# Side-chain swaps in a minibinder against YecD

The target was YecD, an uncharacterized isochorismatase family protein from Escherichia coli O157:H7.

Target sequence: MLELNAKTTALVVIDLQEGILPFAGGPHTADEVVNRAGKLAAKFRASGQPVFLVRVGWSADYAEALKQPVDAPSPAKVLPENWWQHPAALGATDSDIEIIKRQWGAFYGTDLELQLRRRGIDTIVLCGISTNIGVESTARNAWELGFNLVIAEDACSAASAEQHNNSINHIYPRIARVRSVEEILNAL

Starting binder, the first template: MSEEENREIRRRIEEAKTFSDDEKLDRLLELIGKGFSKMSAETQELLRKVLVEDGASSFANRF

A model of the two together, with the target as the first chain:
């Protein structure tokens, strides 16, 4: 049974933006993730609970990007014109709190923790793309910062179902409660 | 987005299958800029498949 305190629970949505949606390889499709996150966001807004919309991207010169030598480097590419656009189903509105990150974790180099603390938040419902990268980095940081976490598993997706399932089965249960969007919606 | 627009996008995705991974990623990012959410389910699935399954996925390591 999942119980949540509406007064201290916020929604954090990772990287549901037009440029990133096509990278939802599975197991959940981009449409499924966005529609499910949109349902969460609508419920949070209706109850006066904060909705944080996190986006990621870089300037044309990629000055903000991490550049350390690694075995699997990522190319620097020109971002498409609509890279930053929230999909319509997310229902983004002026009351949502916008966070811009330049790497995996949504806390690093942003005001996310400040905003959560100032609003008295102790519990984060987390969703987005990619399950095992930006979502997981954010989740691990949130857990170490002392936040209670709920992962909306079916509102996350990764490059593959295998990568998603590794996080859901082997990481997230150790740092969070893993639930469906329907279970979360029913808990408030 | 019209069916005609979707068909043209699908044609350009199919063409990109023969490109190097780097050129493929360039083309697919350009097409995403036309509005992924506005594409038909068929077009979205084709784009996703080529982008993620056919080797252009290293860009996803950034997020």
């Amino acid at each position: 049974m999942l119980e949540l305190n509406a007064k201290t629970t916020a929604l954090v949505v990772i990287d549901l933006q037009e440029g990133i949606l096509p990278f939802a390889g599975g197991p959940h499709t981009a449409d499924e993730v966005v529609n499910r996150a949109g349902k969460l966001a609508a419920k949070f807004r209706a109850s006066g609970q904060p909705v944080f919309l996190v986006r990621v991207g870089w300037s044309a010169d990629y000055a903000e990007a991490l550049k350390q030598p690694v075995d699997a480097p990522s190319p620097a590419k020109v971002l498409p014109e609509n890279w930053w656009q929230h999909p319509a189903a997310l229902g983004a509105t002026d009351s949502d709190i916008e966070i811009i990150k330049r790497q995996w974790g949504a806390f690093y180099g942003t005001d996310l923790e400040l905003q959560l603390r100032r609003r008295g938040i102790d519990t984060i419902v987390l969703c987005g793309i990619s399950t095992n990268i930006g979502v997981e980095s954010t989740a691990r940081n949130a857990w170490e910062l002392g936040f209670n976490l709920v992962i909306a598993e079916d509102a996350c997706s990764a490059a593959s179902a295998e990568q998603h399932n590794n996080s859901i089965n082997h990481i997230y249960p150790r740092i969070a409660r893993v639930r469906s969007v329907e279970e979360i919606l029913n808990a408030l | 987005m019209s069916e005609e627009e979707n068909r043209e996008i699908r044609r350009r995705i199919e063409e990109a299958k023969t490109f190097s991974d780097d050129e493929k990623l360039d083309r697919l990012l350009e097409l995403i800029g036309k509005g992924f959410s506005k594409m038909s389910a068929e077009t979205q699935e084709l784009l996703r498949k080529v982008l993620v399954e056919d080797g252009a996925s290293s860009f996803a390591n950034r997020f």

All structures and effects on binding were computed rather than measured, each outcome reflecting a prediction model's judgment of the interface.

## 1. Positions 37, 47 and 48

Tyrosine in place of Ser37, valine in place of Leu47 and leucine in place of Arg48 together seemed inconsequential for predicted binding. Tyr37 gained hydrogen bonds to the target's Asp31 and Asn35, but Val47 drew back from target Pro22, and Leu48 lost arginine's hydrogen bond to target Gly25. Gains and losses may have cancelled, and the template stayed.

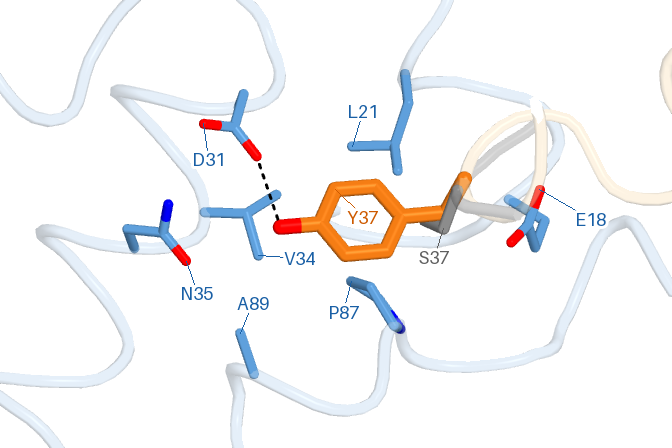
Tyrosine (orange) in place of Ser37 (gray), with target residues in blue, including Glu18, Leu21, Asp31 and Asn35. Each close-up shows one of several predicted models, with close polar atoms joined by dashes; only those that persist from model to model count as bonds in the text.

## 2. Positions 32, 52 and 62

The variant containing methionine in place of Ile32, lysine in place of Val52 and tyrosine in place of Arg62 was predicted to bind more loosely. Lys52 gave up valine's nonpolar contacts with the target's Phe23 and Ala159, a plausible cost. The new tyrosine kept arginine's partners, though without its charge.

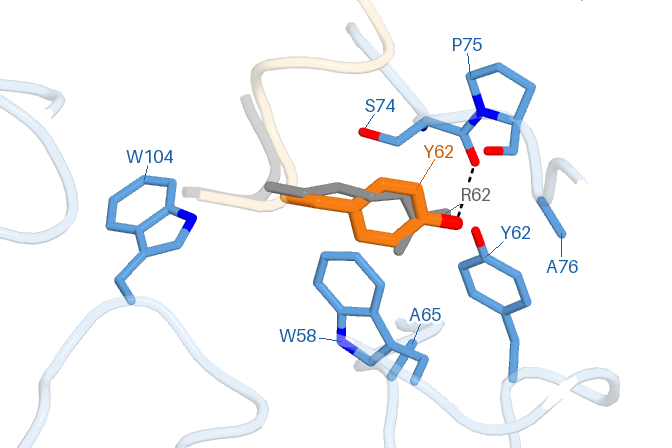
Tyrosine in place of Arg62, near target Trp58, Tyr62, Ser74 and Pro75.

## 3. Positions 29, 33 and 44

Adding valine in place of Leu29, serine in place of Gly33 and asparagine in place of Gln44 was expected to make binding far weaker. The binder could not be placed reliably, so no new contacts explained the result. Leu29 had rested against the target's Lys77 and Pro80, which shorter valine may have struggled to reach.

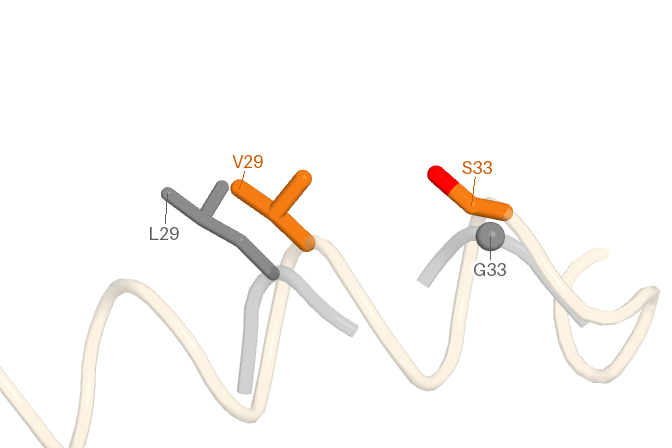
Valine in place of Leu29 and serine in place of Gly33, with the old binder overlaid on the new pose and no target residue near enough to draw.

## 4. Positions 22, 37 and 62

Isoleucine in place of Asp22, lysine in place of Ser37 and glutamate in place of Arg62 left the binder holding less tightly in the prediction. Ile22 could not keep the salt bridge to target Lys77, and Glu62 lost hydrogen bonds to the backbone of target Ser74 and Pro75. Lys37 traded hydrogen bonds with target Glu18 for a salt bridge to target Asp31, apparently too little compensation.

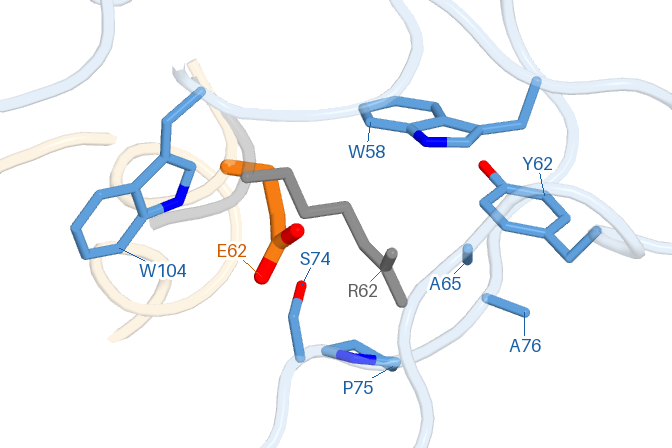
Glutamate in place of Arg62, near target Trp58, Tyr62, Ser74 and Pro75.

## 5. Positions 29, 32 and 60

In the template, tyrosine in place of Leu29, tryptophan in place of Ile32 and tyrosine in place of Ala60 seemed strongly unfavorable to modelled binding. Trp32 newly reached the target's Pro80 and Trp83, and Tyr60 its Ser130 and Ala159. However, binder Leu47 left target Pro22, and binder Arg48 lost its hydrogen bond to target Gly25. The added bulk may have unseated neighboring residues.

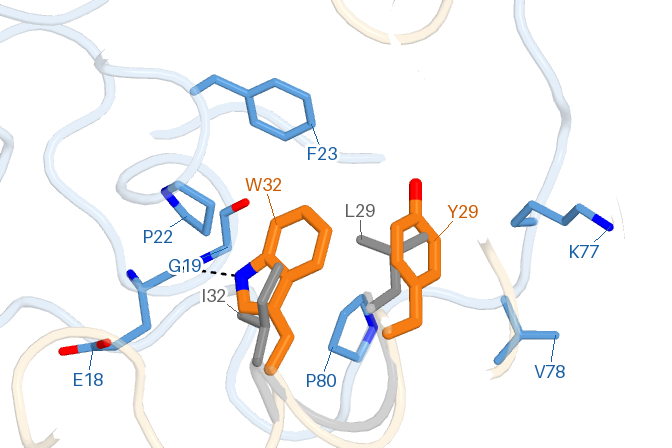
Tryptophan in place of Ile32 and tyrosine in place of Leu29, near target Pro22, Phe23, Lys77 and Pro80.

## 6. Positions 22, 37 and 44

The sequence containing glutamate in place of Asp22, asparagine in place of Ser37 and asparagine in place of Gln44 was computed to bind far more loosely. Glu22 kept the salt bridge to target Lys77, and Asn37 still bonded to target Glu18. Neighboring binder Phe36 lost its hold on the target's Glu18 and Leu21, although that hardly explained so large a drop.

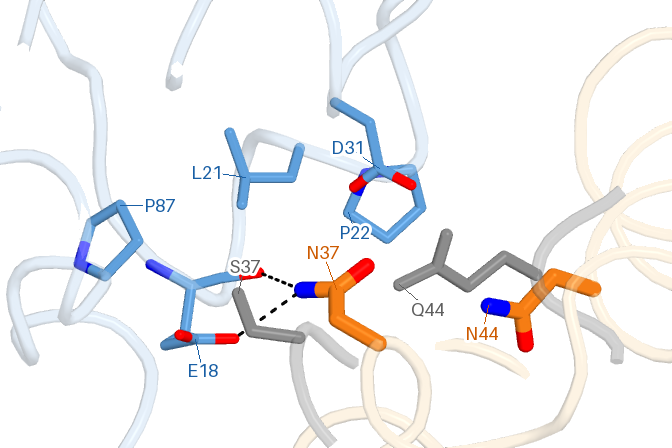
Asparagine in place of both Ser37 and Gln44, near target Glu18, Leu21 and Asp31.

## 7. Positions 58 and 59

Introducing lysine in place of Ser58 and tyrosine in place of Phe59 was predicted to weaken binding. Lys58 preserved the backbone hydrogen bond to target Ser74. Tyr59 bonded to target Tyr62 but left target Leu79, while binder Phe63 lost target Trp83. Accommodating the hydroxyl may have disturbed this nonpolar cluster.

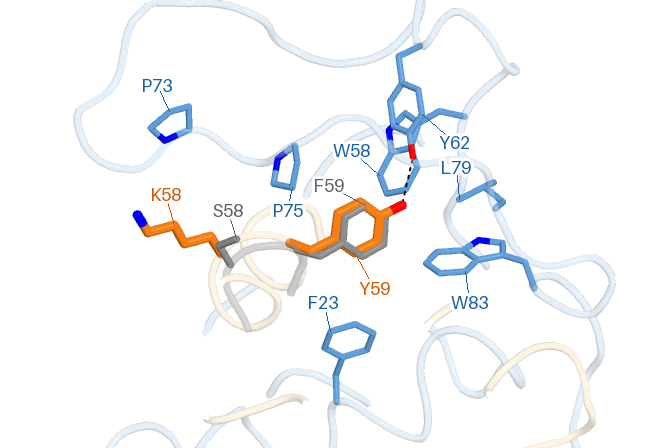
Tyrosine in place of Phe59 and lysine in place of Ser58, near target Phe23, Tyr62, Leu79 and Trp83.

## 8. Positions 22, 35 and 63

Tyrosine in place of both Asp22 and Gly35, with arginine in place of Phe63, left predicted binding far weaker. No trustworthy arrangement of the complex emerged. Phe63 had nestled among the target's Ile20, Phe23, Val56 and Trp83, probably a poor home for a charge, but the other swaps could also have contributed.

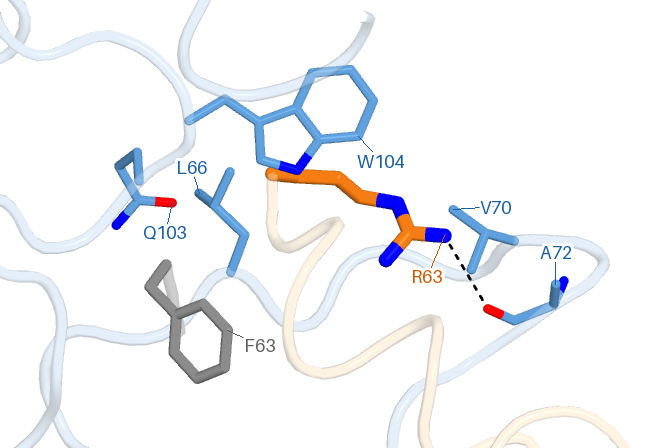
Arginine in place of Phe63, with the old binder overlaid on the new pose, near target Leu66, Val70, Ala72 and Trp104.

## 9. Positions 22, 59 and 63

Glutamate in place of Asp22, isoleucine in place of Phe59 and histidine in place of Phe63 appeared unfavorable to computed binding. Glu22 retained the salt bridge, but Ile59 no longer reached the target's Lys77 and Leu79, and His63 lost its Val56 and Trp83. Smaller or more polar side chains presumably filled this hydrophobic site less well.

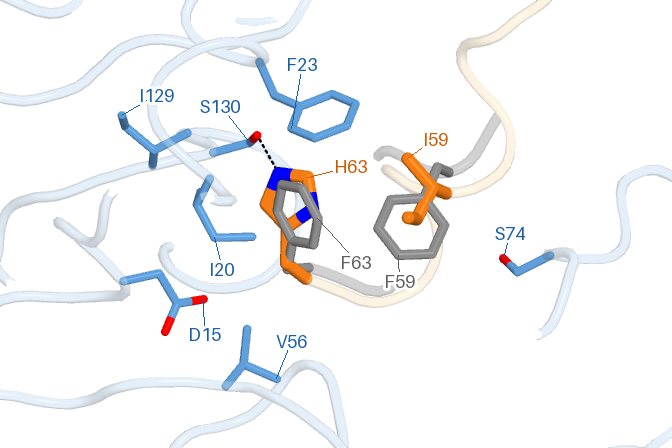
Histidine in place of Phe63 and isoleucine in place of Phe59, near target Ile20, Phe23, Val56 and Ser130.

## 10. Positions 58, 59 and 63

The variant containing histidine in place of Ser58, tryptophan in place of Phe59 and methionine in place of Phe63 bound more loosely in the model. Trp59 kept phenylalanine's partners, whereas Met63 lost target Phe23 and gained target Trp58. Farther away, binder Ile32 and Leu47 shed contacts. Shape, and not just hydrophobicity, seemed to matter here.

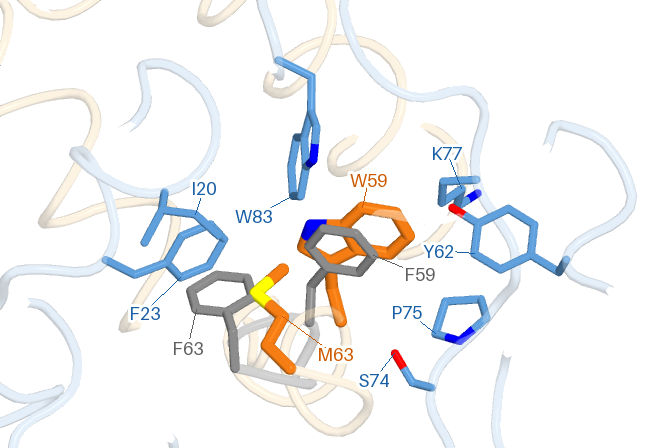
Methionine in place of Phe63 and tryptophan in place of Phe59, near target Ile20, Phe23, Tyr62 and Trp83.

## 11. Positions 44 and 58

Adding lysine in place of both Gln44 and Ser58 was expected to make binding tighter, and this variant became the template. Gln44 had only grazed target Asp31, whereas Lys44 formed a salt bridge with it. Lys58 simply kept the backbone bond to target Ser74. The new charge pair may have helped in this setting, but neither swap was tested alone.

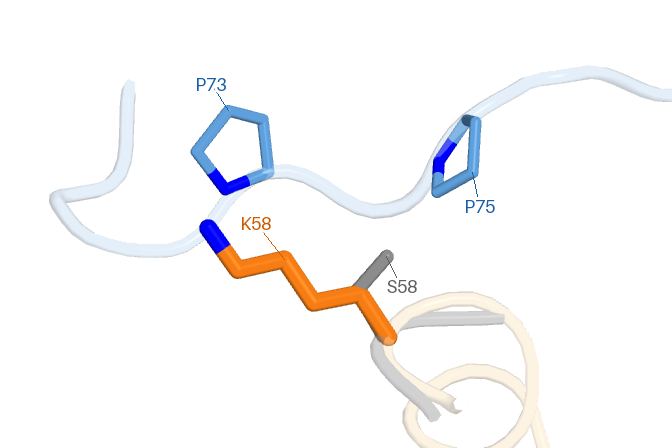
Lysine in place of Ser58, near target Pro73 and Pro75.

## 12. Positions 29, 33 and 61

Tyrosine in place of Leu29, with leucine in place of both Gly33 and Asn61, left the modelled binder holding far less tightly. The leucines added contacts, including target Pro80 and Trp104, but Tyr29 lost target Phe23 and binder Arg48 lost its hydrogen bond to target Gly25. As in variant 5, extra bulk may have spoiled the fit.

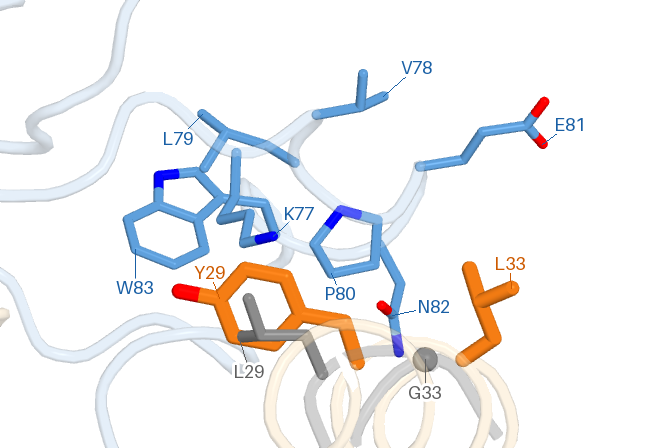
Tyrosine in place of Leu29 and leucine in place of Gly33, near target Lys77, Pro80, Glu81 and Asn82.

## 13. Positions 27, 40 and 60

Valine in place of Arg27, aspartate in place of Ser40 and serine in place of Ala60 seemed favorable to predicted binding, and all entered the template. Positions 27 and 40 had no lasting target contact before or after, and Ser60 touched target Phe23 as alanine had. The benefit was perhaps indirect, since binder Leu28 now met the target's Pro22 and Phe23, and binder Leu25 its Pro75.

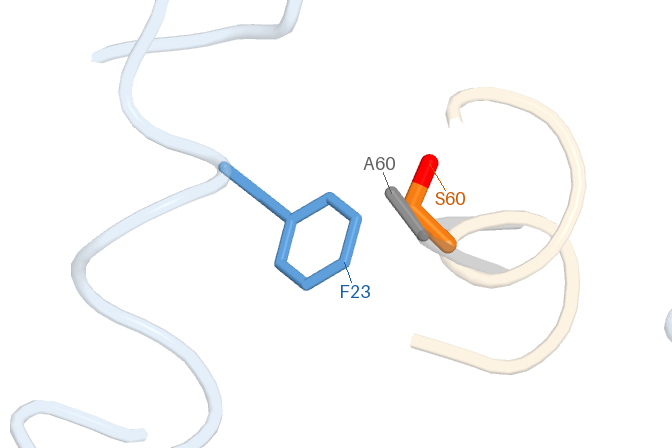
Serine in place of Ala60, beside target Phe23.

## 14. Positions 57, 58 and 60

The sequence containing glycine in place of Ser57, aspartate in place of Lys58 and glutamine in place of Ser60 was predicted to bind far more loosely. Gln60 added hydrogen bonds to the target's Phe23 and Ser130, but binder Leu25 and Leu28 lost their recently gained contacts. Glycine and aspartate are poor helix formers and may have unsettled the binder's fourth helix.

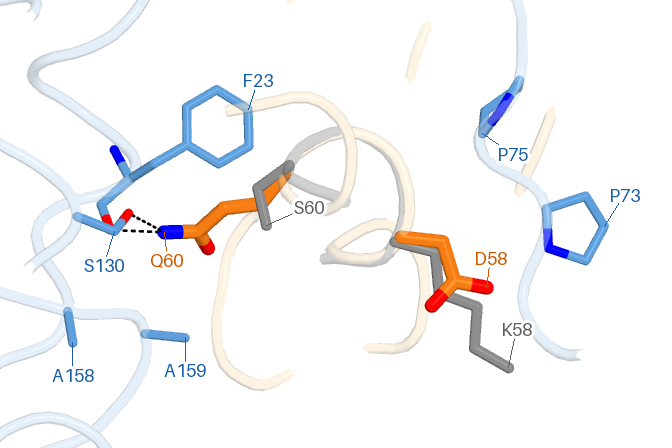
Glutamine in place of Ser60 and aspartate in place of Lys58, near target Phe23, Pro75, Ser130 and Ala159.

## 15. Positions 25, 34 and 38

Introducing isoleucine in place of Leu25, glutamate in place of Lys34 and serine in place of Lys38 made essentially no difference to computed binding, so the template stayed. Ile25 lay against the target's Pro75 and Lys77, just as leucine had. Positions 34 and 38 had little or no target contact, which probably explained their tolerance.

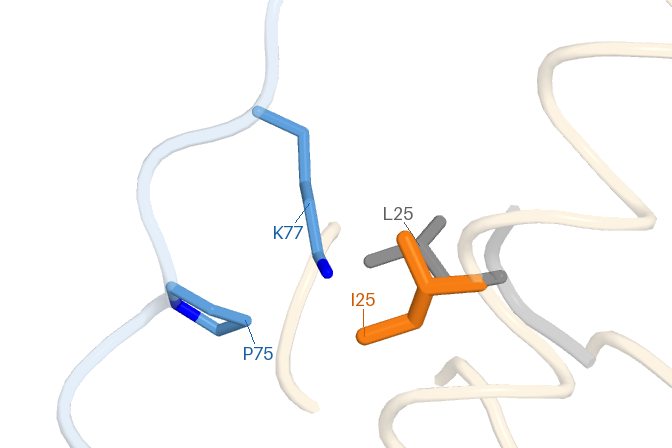
Isoleucine in place of Leu25, near target Pro75 and Lys77.

## 16. Positions 25, 40 and 60

Isoleucine in place of Leu25, serine in place of Asp40 and glutamine in place of Ser60 left predicted binding slightly tighter, and all were carried forward. Ile25 and Gln60 kept their predecessors' partners, and the restored Ser40 stayed off the interface. Binder Phe59 gained contact with target Lys77, and binder Arg62 a backbone bond to target Trp104, but other contacts lapsed, leaving the small gain without a clear cause.

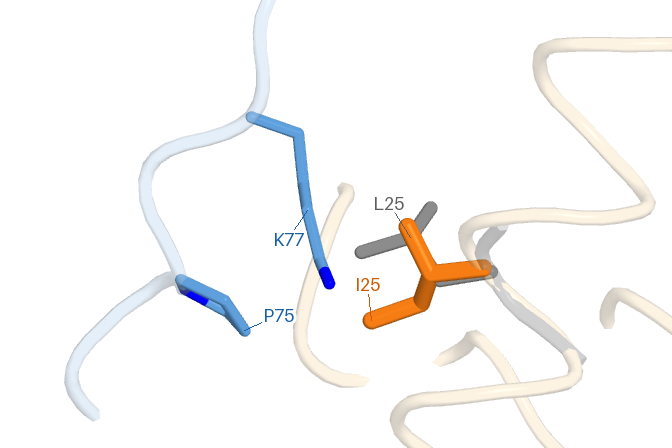
Isoleucine in place of Leu25, beside target Pro75 and Lys77.

## 17. Positions 37, 58 and 61

Asparagine in place of both Ser37 and Lys58, with methionine in place of Asn61, appeared unfavorable to modelled binding. Asn37 lost serine's side-chain hydrogen bond to target Glu18. Met61 exchanged a bond to the backbone of target Ala72 for nonpolar contact with target Ile133. The lost polar links may have helped position the binder.

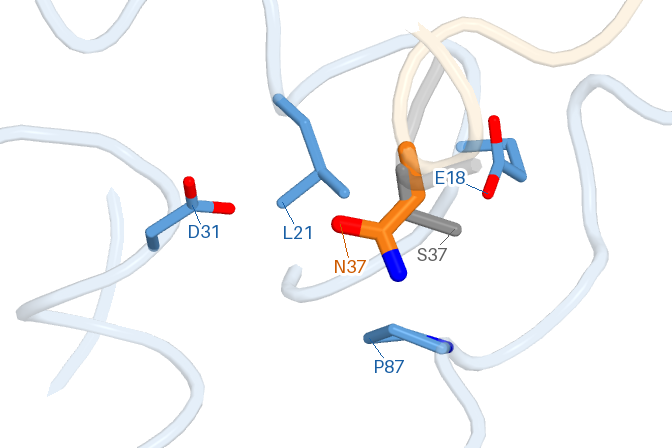
Asparagine in place of Ser37, near target Glu18, Leu21, Asp31 and Pro87.

## 18. Positions 44 and 58

The variant containing glutamine in place of Lys44 and serine in place of Lys58 was predicted to bind about as tightly, so the template kept both lysines. This time Gln44 formed a hydrogen bond to target Asp31, perhaps standing in for the salt bridge, while either residue at 58 merely brushed the target. The advantage seen in variant 11 apparently depended on the surrounding sequence.

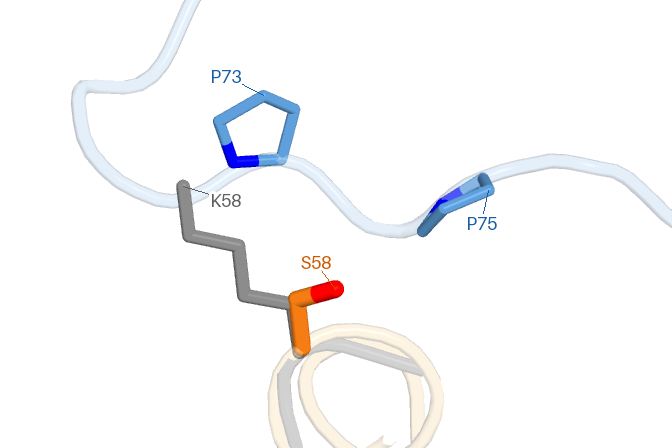
Serine in place of Lys58, near target Pro73 and Pro75.

## The resulting design and what YecD favored

Variant 16 was the best overall, with a confidently modelled interface and far better predicted binding than the start. It carried isoleucine in place of Leu25, valine in place of Arg27, lysine in place of both Gln44 and Ser58, and glutamine in place of Ala60.

Final sequence: MSEEENREIRRRIEEAKTFSDDEKIDVLLELIGKGFSKMSAETKELLRKVLVEDGASKFQNRF

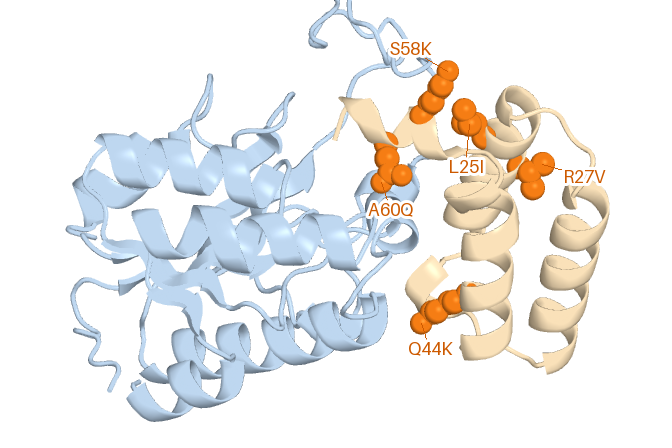
The final complex, with the target pale blue, the binder pale orange and side chains that differ from the start as orange spheres.

Because swaps always came in groups, preferences at single positions remained inferences. The predictions favored phenylalanine at binder positions 59 and 63, against the target's Phe23 and Trp83, with Asn61 and Arg62 bonding to the target's loop backbone. They also favored medium-sized aliphatic residues at 25, 28, 29 and 32, covering the target's Pro22, Pro75 and Pro80.

Around that core, the favored design paired binder Asp22 and Asp26 with target Lys77, and set binder Phe36 and Ser37 against target Glu18. Lysine or glutamine at 44 could engage target Asp31, and serine or glutamine could serve at 60.

The predictions argued against variants that replaced Phe59, Arg62 or Phe63, resized Leu29, crowded 32 and 60 with aromatic rings, put asparagine at 37 or 44, or brought glycine and aspartate into the fourth helix. Extra contacts at a swapped residue often came with losses elsewhere, so the fit of the whole interface seemed to matter most.